Reading an antibody interface one substitution at a time

The starting design is an antibody Fv that sits across helix, strand and loop residues of a polymerase beta nucleotidyltransferase domain-containing protein from an unclassified Fibrobacter.

The target sequence is: MINIPEKLQQQIVQFAKKCELSRVVLFGSRARGTNRDRSDVDLAVFGKNVSDFQYMLEDEADSLLSFDVIDMGTVVSQKLKQNIEREGECLYAEV

The starting heavy chain (HC) and light chain (LC) are: VH: QVQLVQSGAEVKKPGASVKVSCKAFGYTFTKYLMHWVRQAPGQGLEWVGWINPDFGDTNYAQKFQGRVTMTRDTSISTAYMELSRLRSDDTAVYYCARDSLVSGALAIWGQGTMVTVSS VL: DIQMTQSPSSVSASVGDRVTIACRASESITNFLNWYQQRPGKAPQLLIYAADSLESGVPSRFSGSGSGTDFTLTINSLQPEDFATYYCQQNDWAPVTFGGGTKLEIK

Co-folded model of the target and the binder:
């Protein structure tokens, strides 16, 4: 389930392309469909320019929601990896 | 429980086309990319491309651009790969493989479909 | 395209041996490196993802290491069922590319 505003989803995809990310995965309550209206948007991201992507989300997204961005190219716990795999929804992929 | 079941073996002549199917069971078909990977007899693995079953967008290896078409039917959880203008060096086992969200690795593979192109 | 170079192309070893297989990327792929086992006549199976993460159900005698350009698959205490061909694969940048494979023959 992709439980985020459609305009915001489109912005996330455009930012991912601009930052040359290879994949963006929505996880957490908004992927499970158990979110509250103001729940964080949890994103697992793949690529080299994750810092730029995070800055774009914070600075340019047309949304009052907070973003929790996990860089999957770093050390990530097995439990978090399992949760992302179980719950996640792919928003964007280049590879 | 999670599995990919592919269509049966095909024998084709040079210049023909082949369409291989891959039916998904036990998971939400639209959640994951579906990759196609081929293996010529006695050779290594070669990536053909992927399709996103949710949006229908694709990414093909340059070698296959213009000859391959990947499609899907979400109502029956089935992905398709069509390869046209076949030649003898297209003889291979063609696999569908579902990726993993956390890594993009190919976690679930179909059984493979042998496509033989002979004159 | 990112070229993946595997070595050796084949290896013979005895049950109980420790075997290492190397994979080198032509440019940095950080940790976007996966390992597959393919038994004769079967589809490949994922062993290791993200360079060093063991796939569920894979025996702990398999391990992966490395980052950047140089990666290693290690099999500790080789078992008869480990007779197979092993492939590395990068998924950092399209097109997805595989190493040439390493055929493991058990004496």
């Amino acid at each position: 389930m992709i439980n985020i505003p459609e305009k915001l989803q489109q912005q996330i995809v455009q930012f991912a392309k601009k930052c040359e990310l290879s994949r963006v995965v929505l996880f957490g309550s908004r992927a499970r469909g158990t979110n509250r209206d103001r729940s964080d948007v949890d994103l697992a991201v793949f690529g080299k320019n994750v810092s730029d992507f995070q800055y774009m989300l914070e600075d340019e997204a047309d949304s009052l929601l907070s973003f929790d961005v996990i860089d999957m190219g770093t050390v990530v716990s097995q439990k978090l990896k399992q949760n992302i795999e179980r719950e996640g929804e792919c928003l964007y992929a280049e590879v | 429980q999670v599995q990919l079941v592919q269509s049966g073996a095909e024998v084709k002549k040079p210049g023909a086309s082949v369409k291989v199917s891959c039916k998904a069971f036990g998971y939400t078909f639209t959640k994951y990319l579906m990759h196609w990977v081929r293996q010529a007899p006695g050779q290594g693995l070669e990536w053909v491309g992927w399709i996103n079953p949710d949006f229908g967008d694709t990414n093909y290896a340059q070698k296959f651009q213009g000859r391959v078409t990947m499609t899907r039917d979400t109502s029956i959880s089935t992905a398709y790969m069509e390869l046209s203008r076949l030649r003898s060096d297209d003889t291979a086992v063609y696999y569908c493989a579902r990726d993993s969200l956390v890594s993009g690795a190919l976690a679930i593979w179909g059984q493979g479909t042998m496509v033989t192109v002979s004159s | 395209d990112i070229q993946m170079t595997q070595s050796p192309s084949s290896v013979s070893a005895s049950v109980g041996d420790r075997v290492t297989i190397a994979c080198r990327a032509s440019e940095s792929i950080t940790n976007f490196l996966n390992w597959y086992q393919q038994r004769p006549g079967k589809a490949p199976q994922l062993l290791i993802y993200a360079a060093d993460s063991l796939e569920s159900g894979v025996p702990s005698r398999f391990s992966g290491s490395g980052s950047g350009t140089d990666f290693t698959l290690t099999i500790n205490s080789l078992q008869p069922e480990d007779f197979a061909t092993y492939y590395c694969q990068q998924n950092d940048w399209a097109p997805v590319t595989f190493g040439g494979g390493t055929k493991l023959e058990i004496k």

Numbering is sequential along each chain, and binder residues carry an HC or LC label. The third HC loop gathers around target Glu85 and forms a salt bridge with target Arg23. HC Trp50 lies against the target's tail, Ala93 to Val95, while the first LC loop rests on target Phe46 and Gly73. All structures and outcomes here are computed, and none has been tested in the lab.

Does LC Trp93→Arg improve complementarity with the target? Yes, predicted binding improves greatly, making this the best design so far. The tryptophan, in the third LC loop, only grazes target Glu20 and Val95. The arginine sits near target Lys48, a like charge that hardly explains the gain. The benefit may be indirect, since LC Phe32 now reaches target Gly47 and LC Val96 meets target Val95.

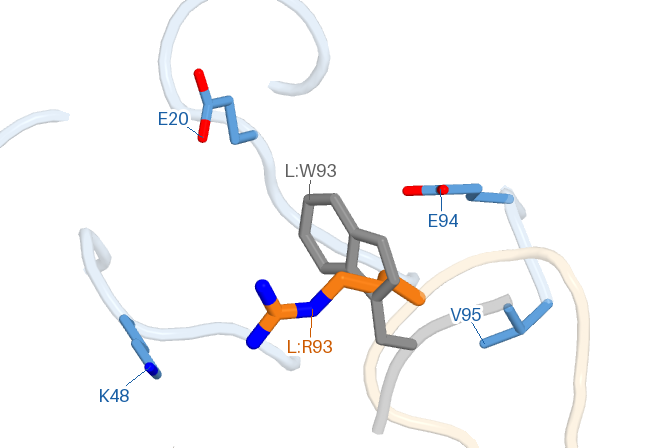
LC Trp93→Arg, with the old side chain gray, the new one orange, and target Glu20, Lys48, Glu94 and Val95 blue. Dashes in these pictures mark polar contacts in a single prediction; the text follows the consensus of the predictions, so the two can differ.

What happens to binding if we go with HC Leu101→Arg? It is predicted to get much weaker. Arginine keeps this third-loop position's contacts with target Glu85 and Gly88 and even adds hydrogen bonds. However, HC Lys31 and HC Tyr32 lose their bonds to the target helix, and the lysine pairs with target Glu89 instead. The long, charged side chain seems to unsettle its neighbours.

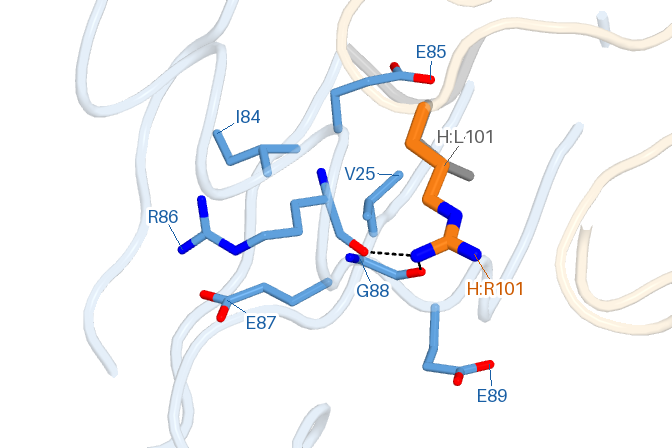
HC Leu101→Arg beside target Val25 and Ile84 through Glu89.

How would binding shift if the binder took on LC Ser28→Leu/Ala94→Ser? It would likely weaken. In the first LC loop, a backbone hydrogen bond to target Lys48 gives way to a glancing contact. LC Ser94 still rests on target Glu94 but lacks the alanine's backbone bond, and LC Phe32 leaves target Gly47. Either substitution could be responsible.

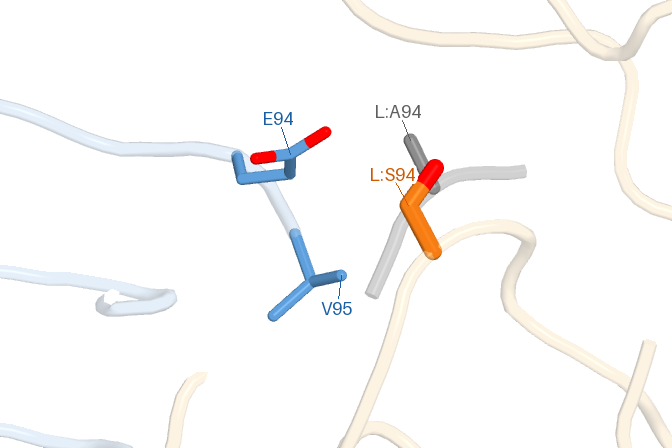
LC Ala94→Ser beside target Glu94 and Val95.

Would HC Trp50→Asn/LC Asp92→Leu be a step backward? No, it is a predicted step forward, and both are carried on. In the second HC loop, asparagine gives up the ring's broad contact with the tail but keeps the hydrogen bond to target Glu94's backbone. LC Leu92 replaces a loosely engaged aspartate, settles against target Gly47 and Lys48, and bonds through its backbone to target Ser22. Leucine plausibly suits the glycine and the lysine's hydrocarbon stem, though this round cannot divide the credit.

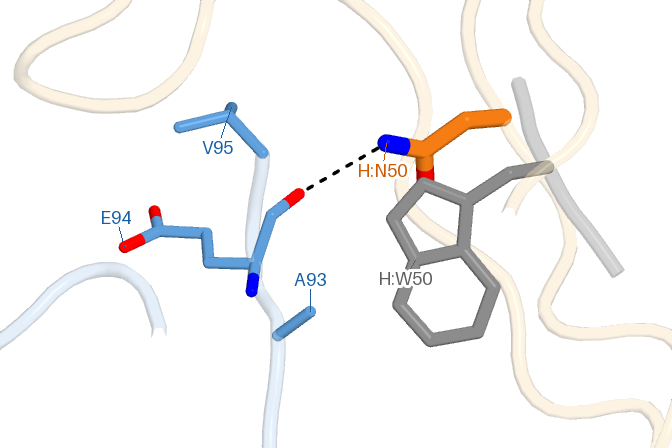
HC Trp50→Asn beside target Ala93, Glu94 and Val95.

Does LC Asn31→Ile/Ala94→Tyr improve the fit? No, computed binding worsens sharply. Isoleucine touches target Gly73 just as asparagine does. Tyrosine extends to target Val95, while HC Asn50 and HC Asn59 lose their bonds to target Glu94's backbone and LC Val96 loses its hold on the tail. Crowding by the ring is a reasonable guess, but it is not tested alone.

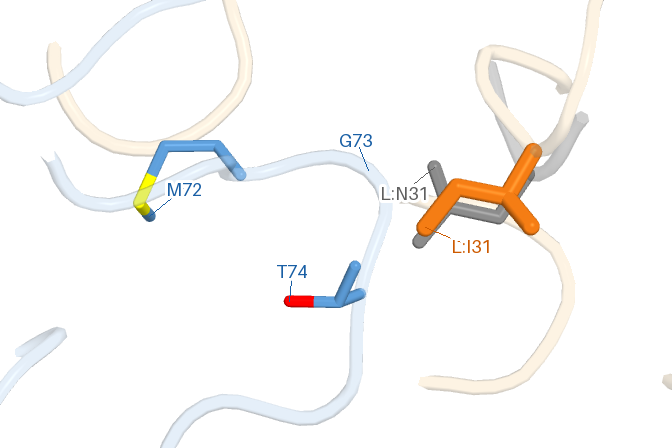
LC Asn31→Ile beside target Met72, Gly73 and Thr74.

What happens if we go with HC Ser100→Asn? Very little: predicted binding is roughly unchanged, and serine stays. Asparagine makes fuller contact with target Glu85, as does HC Val102, but HC Leu101 stops leaning on that glutamate. The loop appears to redistribute its contacts for no net gain.

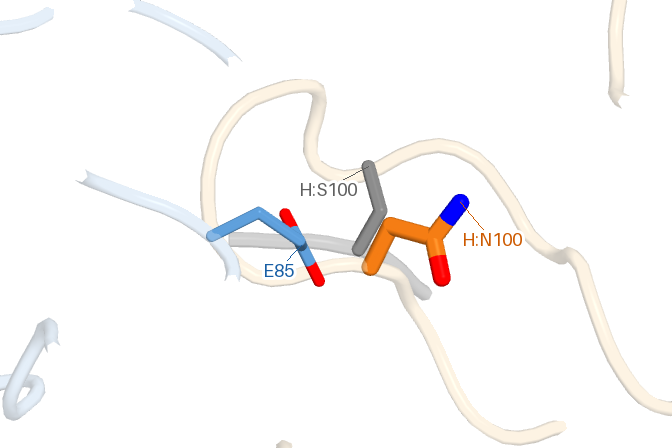
HC Ser100→Asn beside target Glu85.

How would binding shift with HC Leu101→Gln/LC Ala94→Lys? It would likely weaken a great deal. Glutamine keeps the backbone bond to target Glu85 but loses leucine's snug fit against that residue and target Gly88. Lysine bonds to the backbone of the target's tail, while HC Asn50 loses its own bond there. Hydrogen bonds from the first HC loop to the helix go too, so the cost may be shared between sites.

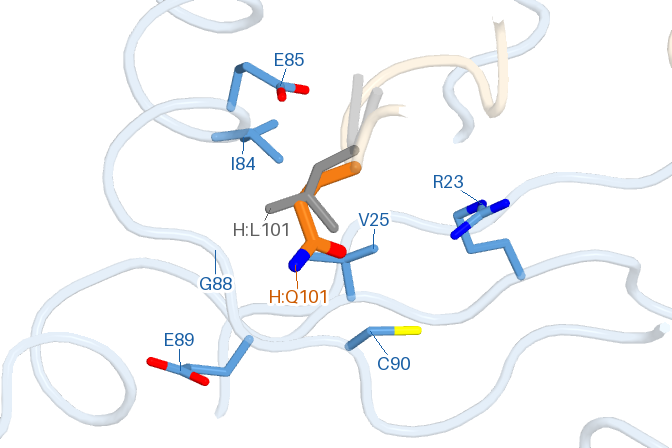
HC Leu101→Gln among target residues including Val25, Glu85 and Gly88.

Would LC Phe32→Pro be a step backward? Yes, modelled binding worsens. The aromatic ring spans target Phe46, Gly47 and Gly73, whereas proline reaches only the first of these. Glycines leave backbone exposed for a flat ring to cover, and proline is probably too compact for the job.

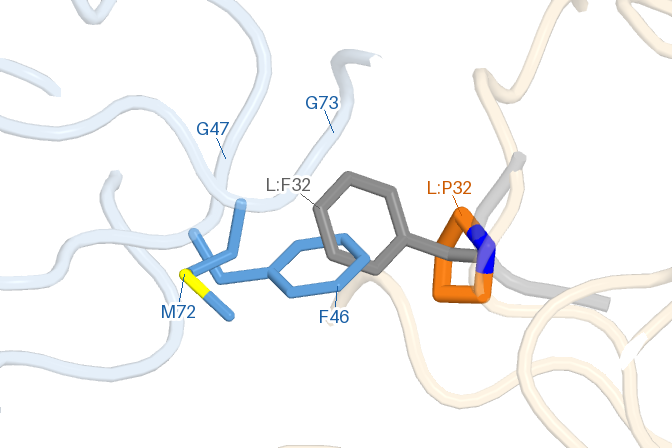
LC Phe32→Pro beside target Phe46, Gly47, Met72 and Gly73.

Does HC Ser103→Val improve complementarity? No, predicted binding worsens. Both side chains merely brush target Phe46 from the third HC loop, so the added hydrophobic surface finds little to cover. HC Val102 actually gains contact with the target helix, and the contacts leave the decline unexplained.

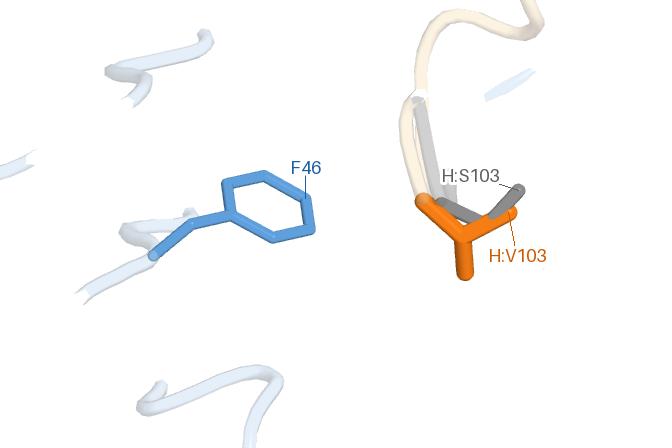
HC Ser103→Val beside target Phe46.

What happens to binding with HC Asn50→Arg? It is expected to get weaker. Arginine keeps the bond to target Glu94's backbone and also engages target Val95. Meanwhile, HC Asn59 shifts its bond along the tail, HC Leu101 eases off target Glu85, and LC Phe32 leaves target Gly47. A fuller grip on the tail may come at the expense of the fit elsewhere.

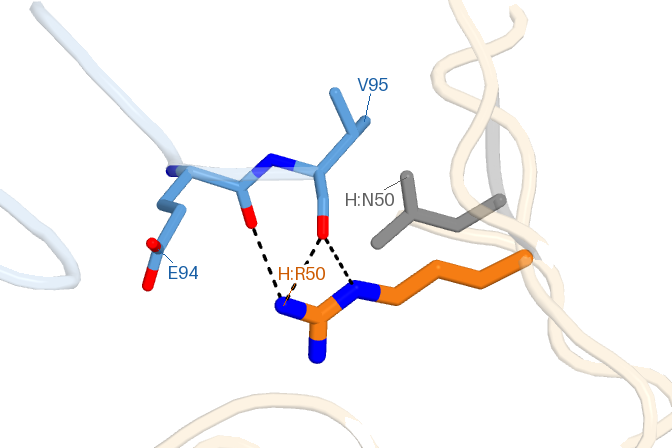
HC Asn50→Arg beside target Glu94 and Val95.

How would binding shift if the binder took on HC Asp54→Lys? It would probably strengthen, and this becomes the best design so far. The aspartate, in the second HC loop, has no stable target contact, and lysine only skims target Ile2. Direct contact explains little, but swapping a negative charge for a positive one may suit a site rich in glutamates.

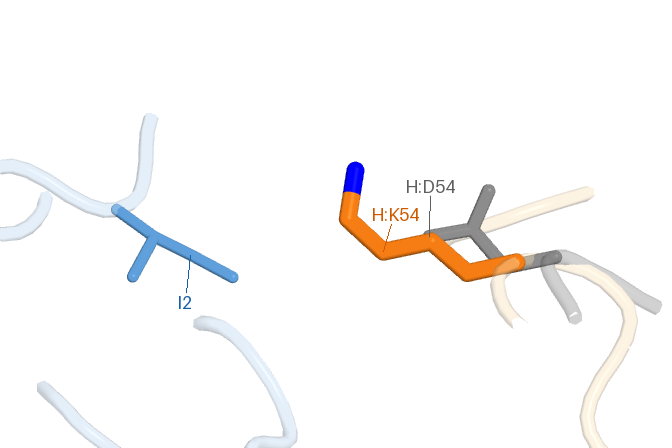
HC Asp54→Lys beside target Ile2.

Would HC Leu101→Trp set this binder back? Yes, predicted binding worsens. The ring spreads over target Arg23, Val25, Gly88 and Cys90 and keeps the backbone bond to target Glu85, but no longer nestles against that glutamate. LC Ser53 also loses its hydrogen bond to target Lys81. The extra bulk may shift how the binder sits along the helix.

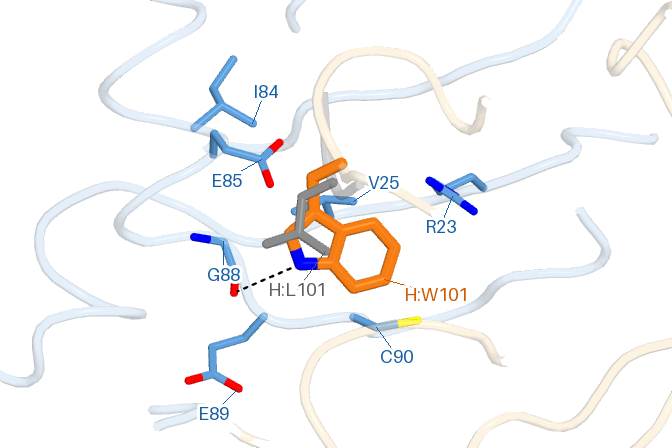
HC Leu101→Trp among target residues including Arg23, Val25, Glu85, Gly88 and Cys90.

Does HC Ser100→Tyr improve the fit? No, computed binding is about the same, and serine stays. Tyrosine leans on target Glu85 and makes a backbone bond to target Arg23, both of which serine scarcely reaches. In exchange, HC Tyr32 loses its bond to that glutamate and HC Leu101 loosens against it, so the changes seem to cancel.

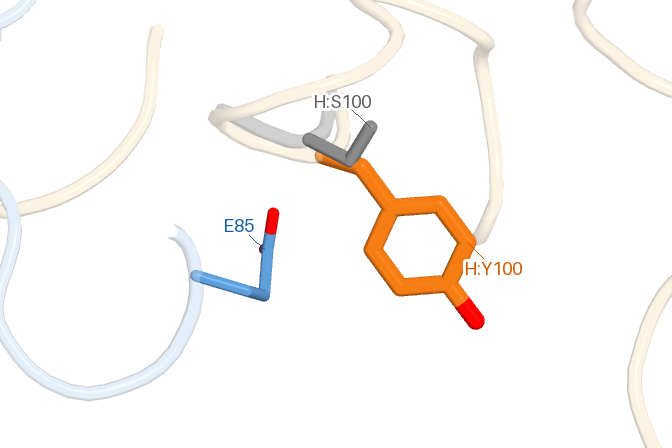
HC Ser100→Tyr beside target Glu85.

What happens if we go with HC Asp99→Gln/Ser103→Leu? Predicted binding gets weaker. Neutral glutamine cannot keep the aspartate's salt bridge with target Arg23, and leucine makes only faint contact with target Glu85. HC Tyr32 and LC Ser53 also lose their bonds to the helix. The salt bridge is an obvious suspect, but replacing HC Ser103 alone with valine is also unfavorable, so both may contribute.

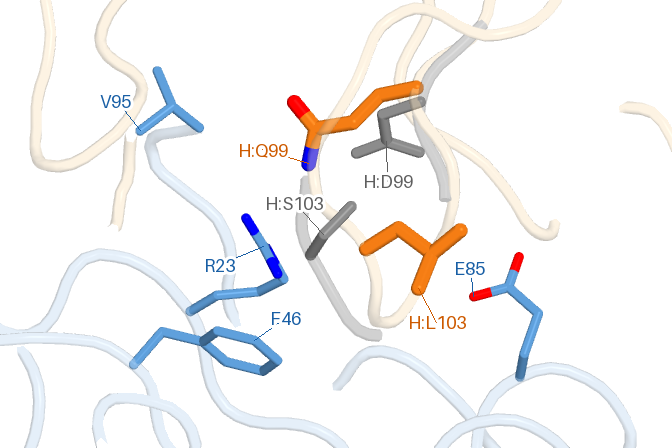
HC Asp99→Gln/Ser103→Leu with target Arg23, Phe46, Glu85 and Val95.

How would binding shift with LC Leu92→Pro? It would likely weaken sharply. Proline makes a backbone bond to target Ser22 but gives up leucine's contact with target Gly47 and Lys48. The first LC loop loses contacts with those same residues and with target Gly73. Proline's short, rigid ring probably disturbs the support for this whole patch.

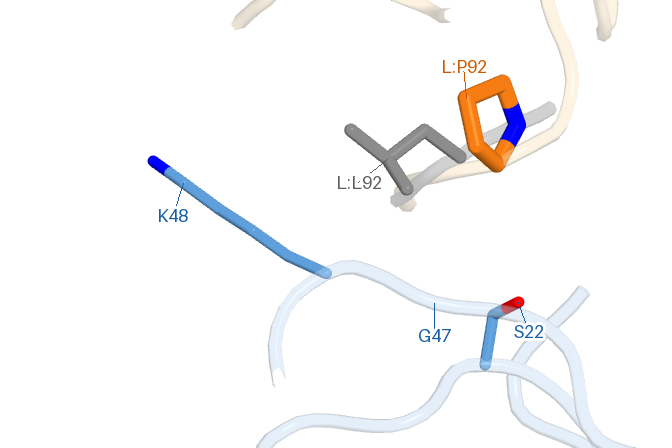
LC Leu92→Pro beside target Ser22, Gly47 and Lys48.

Would LC Ser28→Gln/Val96→Leu be a step backward? No, the prediction is more like standing still, and neither is kept. Glutamine preserves the backbone bond to target Lys48, and leucine preserves the hydrophobic contact with target Val95. Each seems to do its predecessor's job, despite some shuffling of contacts elsewhere.

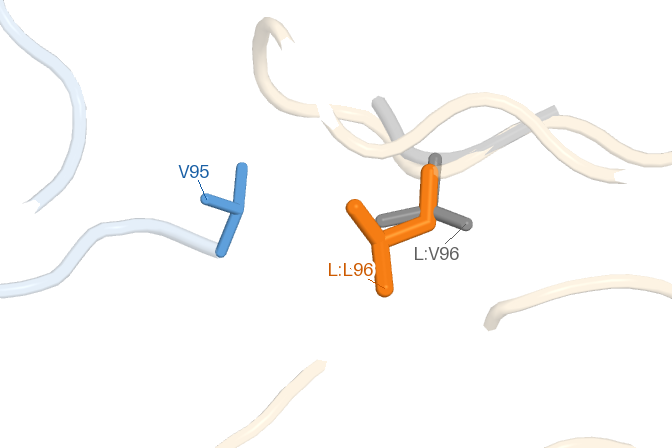
LC Val96→Leu beside target Val95.

Does LC Arg93→Trp, which restores the starting residue, improve complementarity? No, predicted binding is roughly unchanged, so arginine stays. Tryptophan now lies against target Glu20 and Lys48, while LC Phe32 loses target Gly47 and HC Tyr32 loses its bond to target Glu85. Arginine's large advantage in the first round apparently depends on the surrounding sequence, which now includes the adjacent LC Leu92.

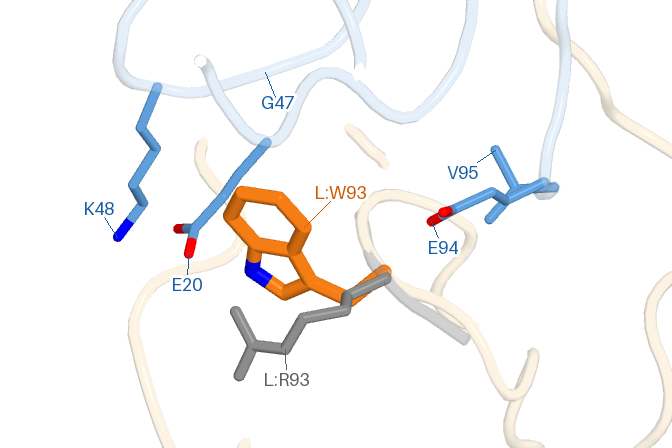
LC Arg93→Trp among target residues including Glu20, Lys48 and Glu94.

What happens to binding with HC Leu33→Asp/Leu101→Val? It is predicted to get weaker. In the first HC loop, aspartate largely gives up leucine's nonpolar contact with target Ala93. Valine keeps its position's contacts and adds target Arg23, Val25 and Ile84, yet HC Lys31 and HC Tyr32 lose their bonds to target Glu85. The round does not separate the two effects, and neither substitution is kept.

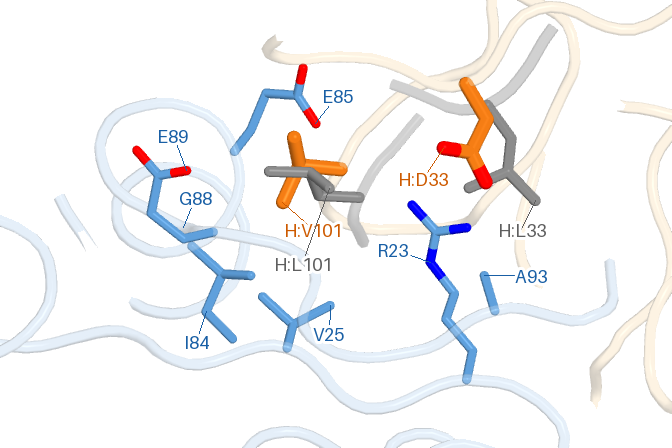
HC Leu33→Asp/Leu101→Val among target residues including Val25, Glu85, Gly88 and Ala93.

The best design overall carries HC Trp50→Asn/Asp54→Lys and LC Asp92→Leu/Trp93→Arg. Its interface is modelled with confidence, and its predicted binding is far better than the start's.

Its sequence is: VH: QVQLVQSGAEVKKPGASVKVSCKAFGYTFTKYLMHWVRQAPGQGLEWVGNINPKFGDTNYAQKFQGRVTMTRDTSISTAYMELSRLRSDDTAVYYCARDSLVSGALAIWGQGTMVTVSS VL: DIQMTQSPSSVSASVGDRVTIACRASESITNFLNWYQQRPGKAPQLLIYAADSLESGVPSRFSGSGSGTDFTLTINSLQPEDFATYYCQQNLRAPVTFGGGTKLEIK

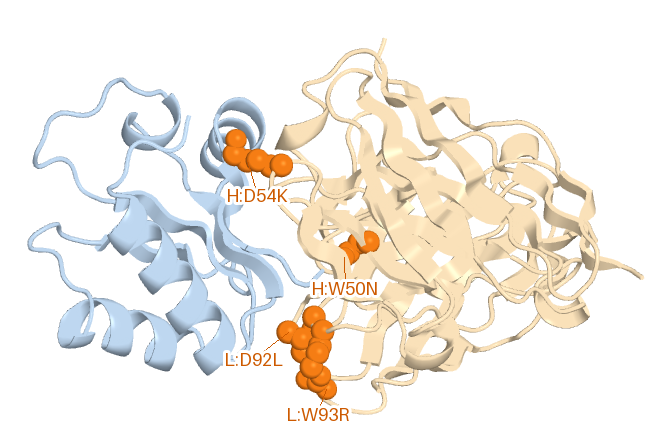
The final complex, with the target pale blue, the binder pale orange, and side chains that differ from the start as orange spheres.

The predictions favor a binder that holds three patches together. At the target helix around Glu85, they favor leucine at HC 101, supported by hydrogen bonds from HC Lys31, HC Tyr32 and the backbone of HC Val102, with HC Asp99 paired to nearby target Arg23. At target Phe46, Gly47 and Lys48, they favor an aromatic ring at LC 32 and leucine at LC 92, with proline avoided at both. At the target's tail, they favor HC Asn50 and HC Asn59 bonding to the backbone, flanked by nonpolar side chains at HC 33 and LC 96. At the edge, lysine is preferred to aspartate at HC 54, while LC 93 accepts arginine or tryptophan in the final setting.

They disfavor arginine or tryptophan at HC 101, arginine at HC 50 and valine at HC 103. Alanine looks safest at LC 94, although its replacements all come paired with another substitution. Above all, the predictions favor preserving the existing network: a side chain that adds contacts of its own often fares worse when its neighbours lose theirs.